Tuning a helical minibinder against terminase

A proline in a loop, flanked by a histidine and an arginine, was the landmark of this site on terminase. Beside it ran a helix presenting alanines, an isoleucine and lysines, with another charged loop at the far end.

Target sequence: MTDTPTTPKAPTAPSDLARNGAGRKLWRDIAASGKYILRPDELRILHAACRCADKVVALGAKKAAIEAHPRFAELMMKGSMGQPVENPLQARVYKIDDDIRNQEVTLAGHLARLKLPDDDAGAGEQPRSVSARDAANSRWGKTG

Starting binder, 64 residues with two helices: NDEAEEELERAFEAFLKAMDKLEEDDDMSESEYLRARRELRKARAEYLKAVRKVEASSSSSSSS

The predicted pose of the binder on its target:
């Protein structure tokens, strides 16, 4: 029996993550990639980040459905008395955008906390090979 | 056209509810998930159909 912990079993993605969703992809990229060994508290943080990723996608899908509404682009709509009123579809999208922003901030916070266990590997951030083009595009900040 | 707009509102809310169900129900069984996915596809199709009906109504005033 020569199995050392050099090839650990990938932890199973939590069942509350969307099937074929962004949360399960993030889980695979971090917990199942073989690049990291996560402690139980780090797996809980990763789970929360994966839930945030799923929520961003779900909120984006809802936003897209509202934006497809024929009356979405109208700044004002007819009220019940014929007077112009602020378009309630745009107000729903503004709230969704705020919710997405909050989820993205929370997600980034969770991912930043996951980097803390790698301090003893020096700074915890990889040089340019993983996050090249930081100034032009932060891949995590742009997509997630 | 009031009928098309009523249908649009119903289909819009049904589509949003179907998306919420898939996102919020953490404890779905496999069969519940597959059913909810079918309902989502159906609700999306009905929503898009209702959108086209309303768009056709609003554009008919400028067509011949």
């Amino acid at each position: 029996m020569t199995d050392t912990p050099t090839t650990p079993k990938a932890p199973t993605a939590p069942s509350d993550l969307a099937r074929n969703g962004a949360g399960r992809k993030l889980w695979r990229d971090i917990a199942a990639s073989g690049k990291y060994i996560l402690r139980p508290d780090e797996l809980r943080i990763l789970h929360a980040a994966c839930r945030c990723a799923d929520k961003v996608v779900a909120l984006g899908a809802k936003k897209a459905a509202i934006e497809a509404h024929p009356r979405f682009a109208e700044l004002m709509m007819k009220g019940s008395m014929g007077q112009p009123v602020e378009n309630p579809l745009q107000a729903r999208v503004y709230k969704i955008d705020d919710d997405i922003r909050n989820q993205e901030v929370t997600l980034a916070g969770h991912l930043a906390r996951l980097k803390l266990p790698d301090d003893d590997a020096g700074a915890g951030e990889q040089p340019r090979s993983v996050s090249a083009r930081d100034a032009a595009n932060s891949r995590w900040g742009k997509t997630g | 056209n009031d009928e098309a707009e009523e249908e649009l509102e119903r289909a819009f809310e049904a589509f949003l509810k179907a998306m919420d169900k898939l996102e919020e129900d953490d404890d779905m069984s496999e069969s519940e998930y597959l059913r909810a996915r079918r309902e989502l596809r159906k609700a999306r199709a009905e929503y898009l159909k209702a959108v086209r009906k309303v768009e056709a109504s609003s554009s008919s005033s400028s067509s011949s």

All structures here were predicted, and each verdict on binding came from a computed assessment of the interface, with nothing measured. Every mutant was made from the best design so far, the current lead.

Phe12→Trp + Leu16→Phe, in the binder's first helix, was predicted to impair binding severely. Phe12 had rested against target Ile66, His69 and Leu89, and Leu16 against target Lys62. The mutant could not be placed reliably, so there were no new contacts to read. Two larger side chains a turn apart may have crowded the interface, and neither was kept.

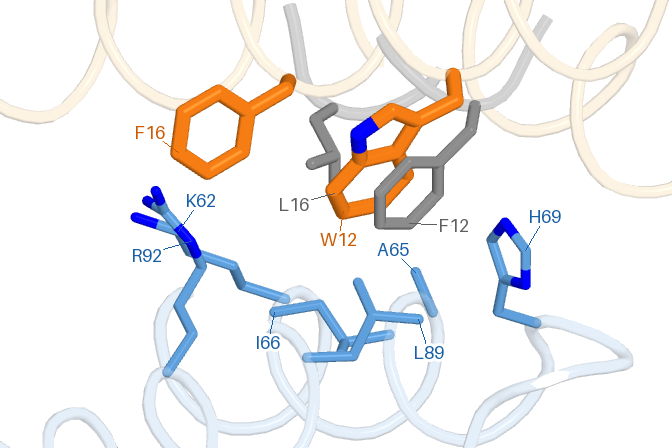
Phe12→Trp + Leu16→Phe near target Lys62, Ile66, His69 and Leu89, with old side chains gray, new ones orange and target residues blue. These views use one predicted model apiece and draw its polar contacts as dashes; the discussion ignores those that don't recur across predictions.

Asp26→Lys + Val51→Tyr reduced modelled engagement. Asp26, in the binder's connecting loop, had paired with target Arg51 while lying near the like-charged target Asp16; lysine only grazed them. Binder Tyr51 still met target Pro70, but binder Tyr47 lost its hydrogen bonds to the backbone of target Ala65 and His69. Those losses may have outweighed a new contact between binder Leu16 and target Ile66. The pair was dropped.

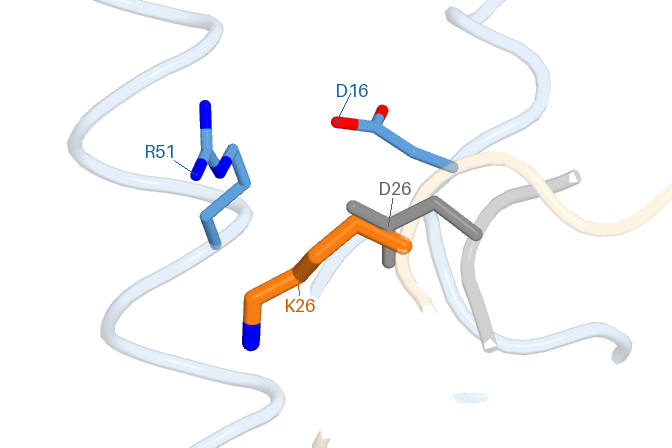
Asp26→Lys beside target Asp16 and Arg51.

With Phe12→Leu + Glu30→Asp, the predicted grip was looser. Leucine kept only target Leu89 of the ring's three partners, while binder residue 30 traded its salt bridge with target Arg19 for one with target Arg51, close to the repelling target Asp16. The pose shifted, pulling binder Met19 and Glu23 off target Ala61 and Ala58. Neither replacement could be blamed alone, and the starting design stayed.

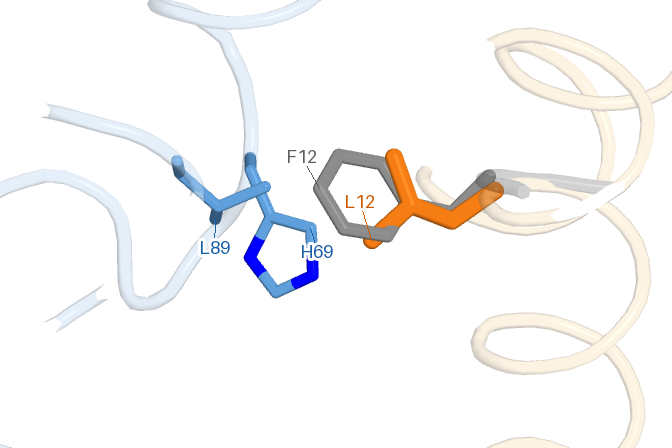
Phe12→Leu near target His69 and Leu89, with the old binder laid onto the new pose.

The model suggested that Glu13→Val + Leu16→Glu lowered affinity. Valine gave up the salt bridge to target Arg92, which paired instead with binder Glu16 and Asp20. In the shifted pose, contacts with target Ala58, Ala61 and Arg51 disappeared. Moving the acid may have drawn the helix out of register, and the mutant was set aside.

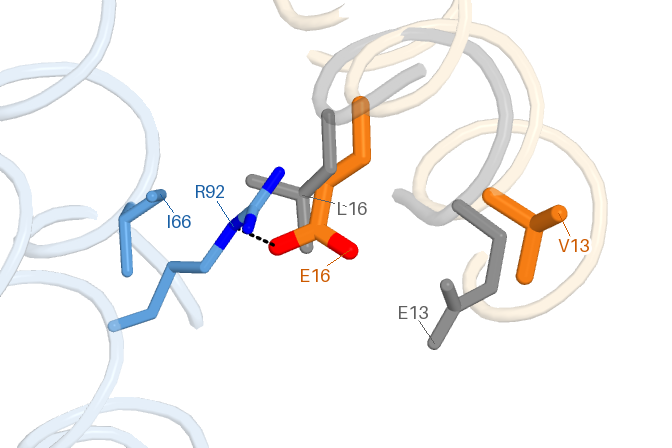
Glu13→Val + Leu16→Glu near target Ile66 and Arg92, with the old binder laid onto the new pose.

Phe15→Tyr + Glu30→Asp boosted predicted binding, and both entered the current lead. Tyrosine covered target Ala65 as phenylalanine had, and the shorter acid kept the salt bridge to target Arg19. Binder Glu5 actually lost its pairing with target Arg71, so the contacts did not explain the gain.

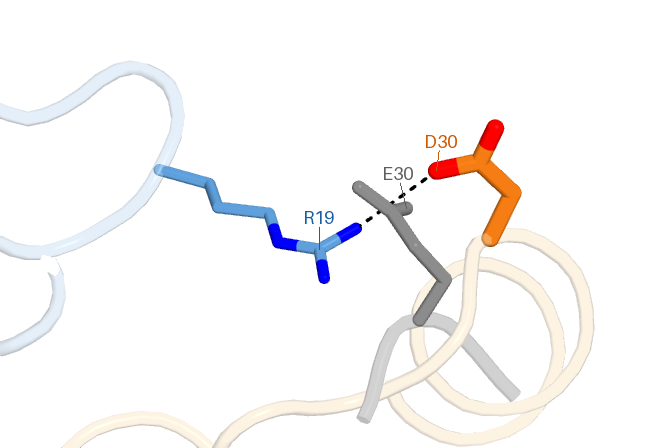
Glu30→Asp beside target Arg19.

Compared with the current lead, Asp30→Leu + Ser64→Val showed a large loss of computed affinity and was discarded. No dependable pose emerged. Ser64, at the tip of the binder's tail, had made no lasting contact, so removing the charge facing target Arg19 seemed the likelier cause.

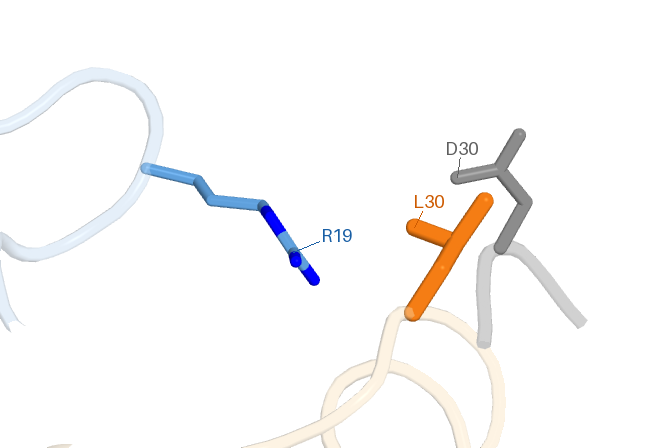
Asp30→Leu beside target Arg19.

Ser64→Gln was predicted to be a wash, and serine stayed. Neither side chain settled against the target. That supported the suspicion about binder Asp30, although valine at position 64 was never tested alone.

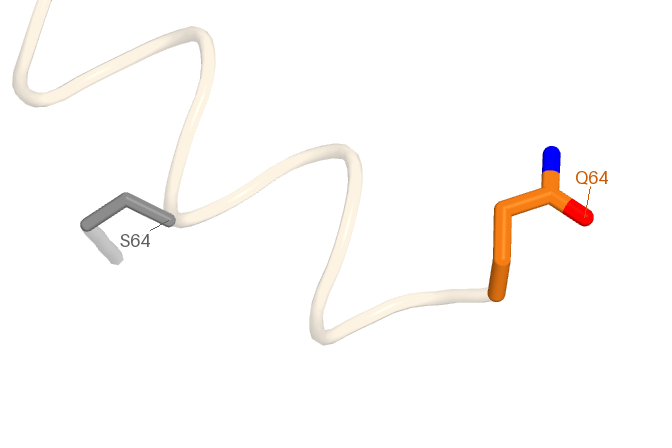
Ser64→Gln, with the old binder laid onto the new pose and no target residue near enough to draw.

Val51→Ile improved modelled engagement and was carried forward. This residue in the binder's second helix lay against target Pro70 before and after, and the extra carbon plausibly fitted the nonpolar ring more snugly. Binder Glu5 regained its salt bridge to target Arg71, although binder Val54 and Glu55 left the proline and binder Asp26 moved up against target Asp16.

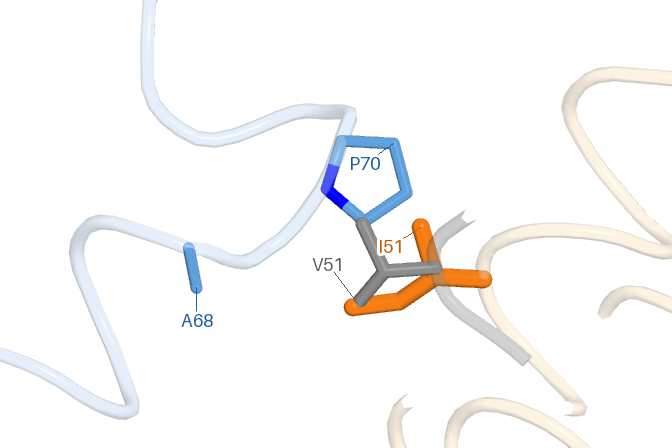
Val51→Ile beside target Ala68 and Pro70.

The Phe12→Asn + Asp20→Gln mutant's predicted grip was far looser, with no trustworthy pose. A small polar group replaced the ring that had covered target Ile66, His69 and Leu89, and a neutral amide replaced the acid paired with target Lys62. Either loss could have mattered, and both replacements were dropped.

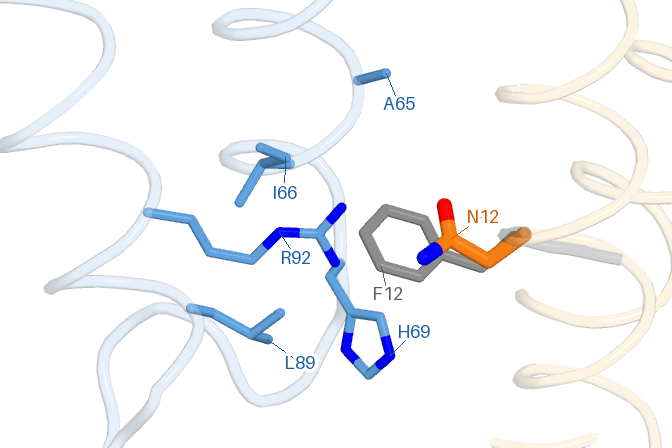
Phe12→Asn near target Ile66, His69 and Leu89, with the mutant laid onto the earlier design's pose.

Asp26→Tyr + Asp27→Gly left modelled affinity higher than before, and both joined the current lead. Tyrosine lay against target Asp16 without the charge repulsion of the old aspartate. Binder position 27 had no stable contact either way, while binder Glu23 gained a salt bridge to target Lys55. Relief of repulsion was a reasonable explanation, but glycine might also have eased the loop's turn.

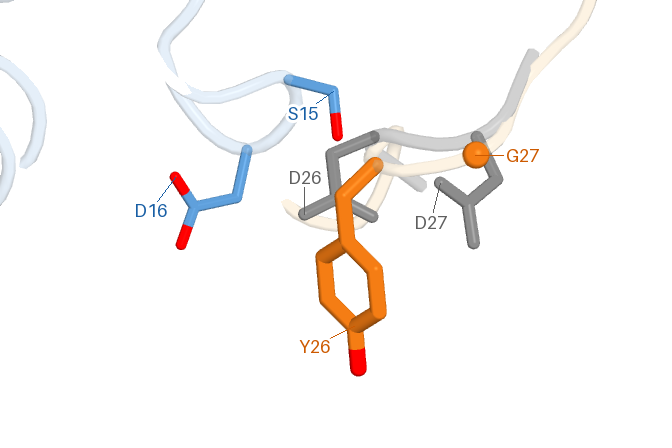
Asp26→Tyr + Asp27→Gly near target Ser15 and Asp16.

Tyr15→Ile + Met19→Val sharply reduced predicted binding and was not kept. Isoleucine still touched target Ala65, and valine still touched target Ala61 and Lys62, but the bridge from binder Glu23 to target Lys55 was lost. That seemed too little to explain the drop. Both new side chains were shorter and beta-branched, so they may have packed less fully or weakened the helix.

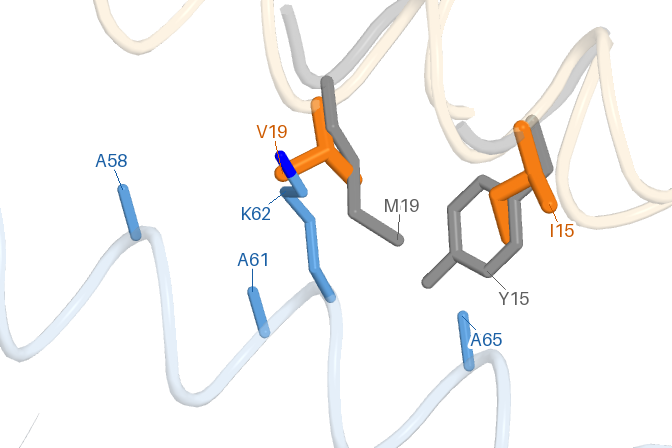
Tyr15→Ile + Met19→Val facing target Ala58, Ala61, Lys62 and Ala65.

Against the current lead, Leu8→Phe showed a large loss of computed affinity, so leucine stayed. The ring met the same target residues, His69 and Pro70. However, binder Tyr47 lost its hydrogen bond to the backbone of target His69, and the backbone of binder Met28 lost one to target Arg19. The extra bulk probably disturbed how the binder seated, even far from the replacement.

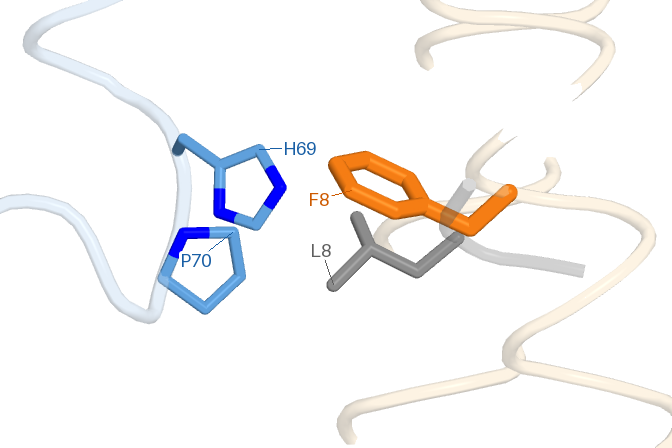
Leu8→Phe beside target His69 and Pro70.

Leu8→Asn + Glu23→Trp came out as a severe predicted impairment and was rejected. The binder took a different pose, with Asn8 hydrogen-bonded to target Arg44 instead of covering target His69 and Pro70. Tryptophan leaned on target Lys55, where glutamate had formed a salt bridge while also touching target Ala58. Losing a nonpolar anchor and a charge pair together may have undone the original placement.

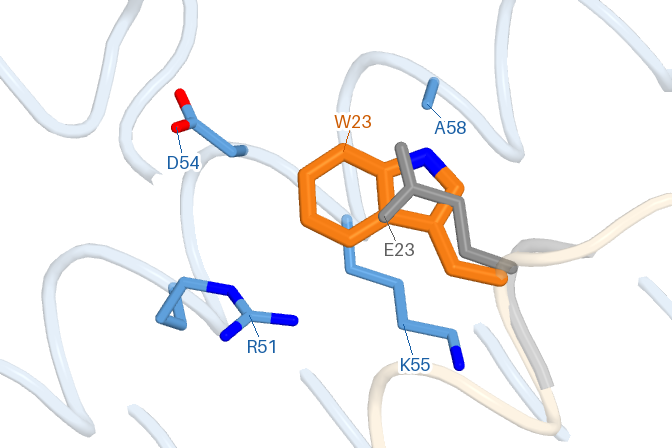
Glu23→Trp near target Arg51, Asp54, Lys55 and Ala58, with the old binder laid onto the new pose.

Leu8→Phe + Leu16→Gln greatly reduced modelled engagement, gave no reliable placement and went no further. Leu8 had sat on target His69 and Pro70, whereas Leu16 only brushed target Lys62, Ala65 and Arg92 in the current lead. Since Phe8 had already fared badly alone, little could be concluded about the glutamine.

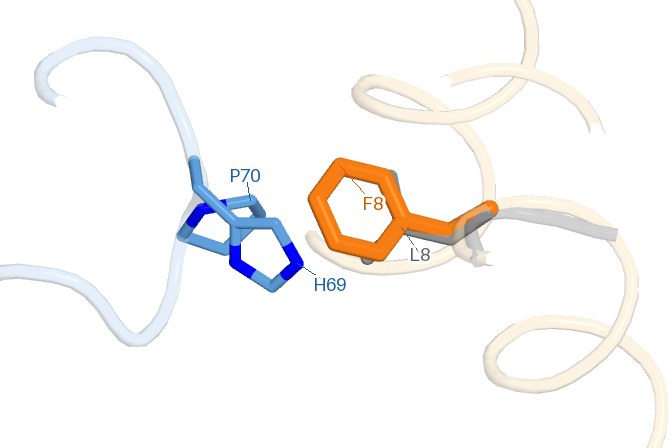
Leu8→Phe near target His69 and Pro70, with the mutant laid onto the earlier design's pose.

With Tyr33→Glu, the predicted grip was looser, and tyrosine was retained. Its ring had lain against target Arg19. Despite its complementary charge, glutamate found no steady partner, and the backbone hydrogen bond from binder Met28 to that arginine vanished. The aromatic face probably helped hold the arginine in place.

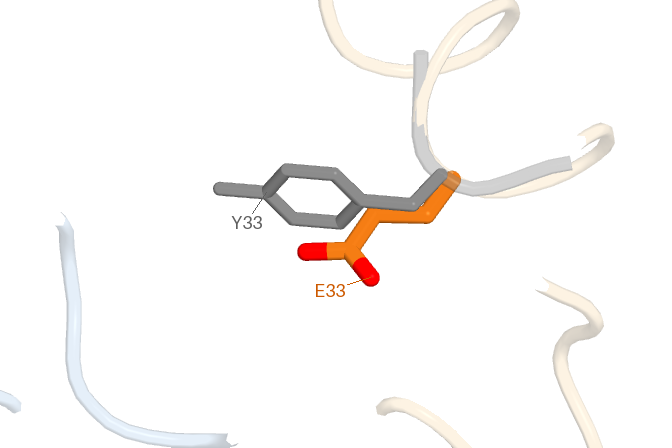
Tyr33→Glu, with the old binder laid onto the new pose and no target residue near enough to draw.

The model suggested that Glu5→Asp + Phe12→Leu raised affinity, and both were kept. Aspartate preserved the salt bridge to target Arg71. Leucine held on to target Ile66 and exchanged target His69 and Leu89 for Ala65, while binder Leu16 settled onto target Lys62 and Ile66. The smaller side chain may have let the helices approach more closely. Leu12 had fared worse earlier alongside binder Asp30, which was present here too, so its effect apparently depended on the other replacements.

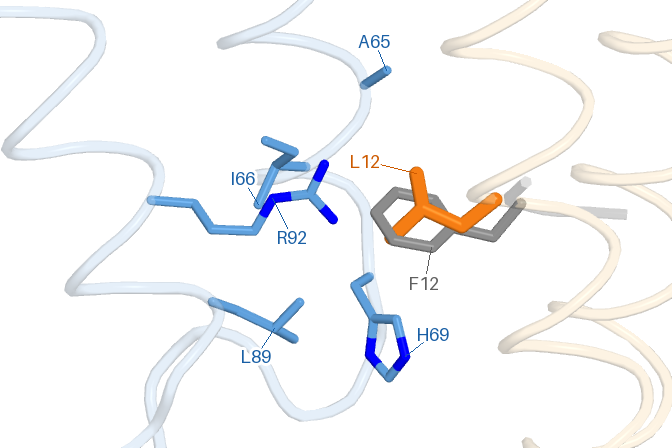
Phe12→Leu among target Ala65, Ile66, His69, Leu89 and Arg92.

That mutant was the best overall, predicted to bind far better than the start. It carried Glu5→Asp + Phe12→Leu + Phe15→Tyr + Asp26→Tyr + Asp27→Gly + Glu30→Asp + Val51→Ile, of which only Val51→Ile had been tested alone.

Final sequence: NDEADEELERALEAYLKAMDKLEEDYGMSDSEYLRARRELRKARAEYLKAIRKVEASSSSSSSS

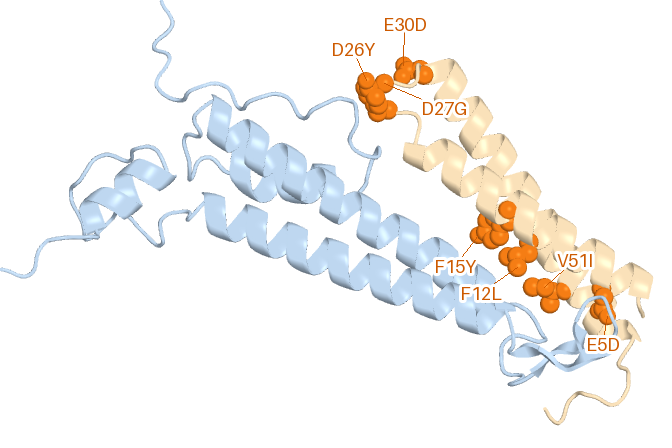
The final complex, with the target pale blue, the binder pale orange and side chains that differ from the start shown as orange spheres.

At the centre of the site, the predictions favored closely sized nonpolar side chains. Binder Leu8 and Ile51 met target Pro70, while binder Leu12, Tyr15, Leu16 and Met19 covered the target helix from Ala61 to Ile66. Binder Tyr47, never varied, hydrogen-bonded to the target backbone. Around that centre, the favored design had acids at binder positions 5, 13, 20, 23 and 30, facing target Arg71, Arg92, Lys62, Lys55 and Arg19 respectively. The predictions also favored binder Tyr33 against target Arg19, and an uncharged Tyr26 and Gly27 in the binder loop beside target Asp16.

They disfavored phenylalanine at binder position 8 and an acid at 33. With less certainty, because the replacements came in pairs, they also argued against small polar residues at binder positions 8 and 12, extra bulk at 12 and 16, beta-branching at 15 and 19, tyrosine at 51, and removing the acids at 13, 20, 23 or 30.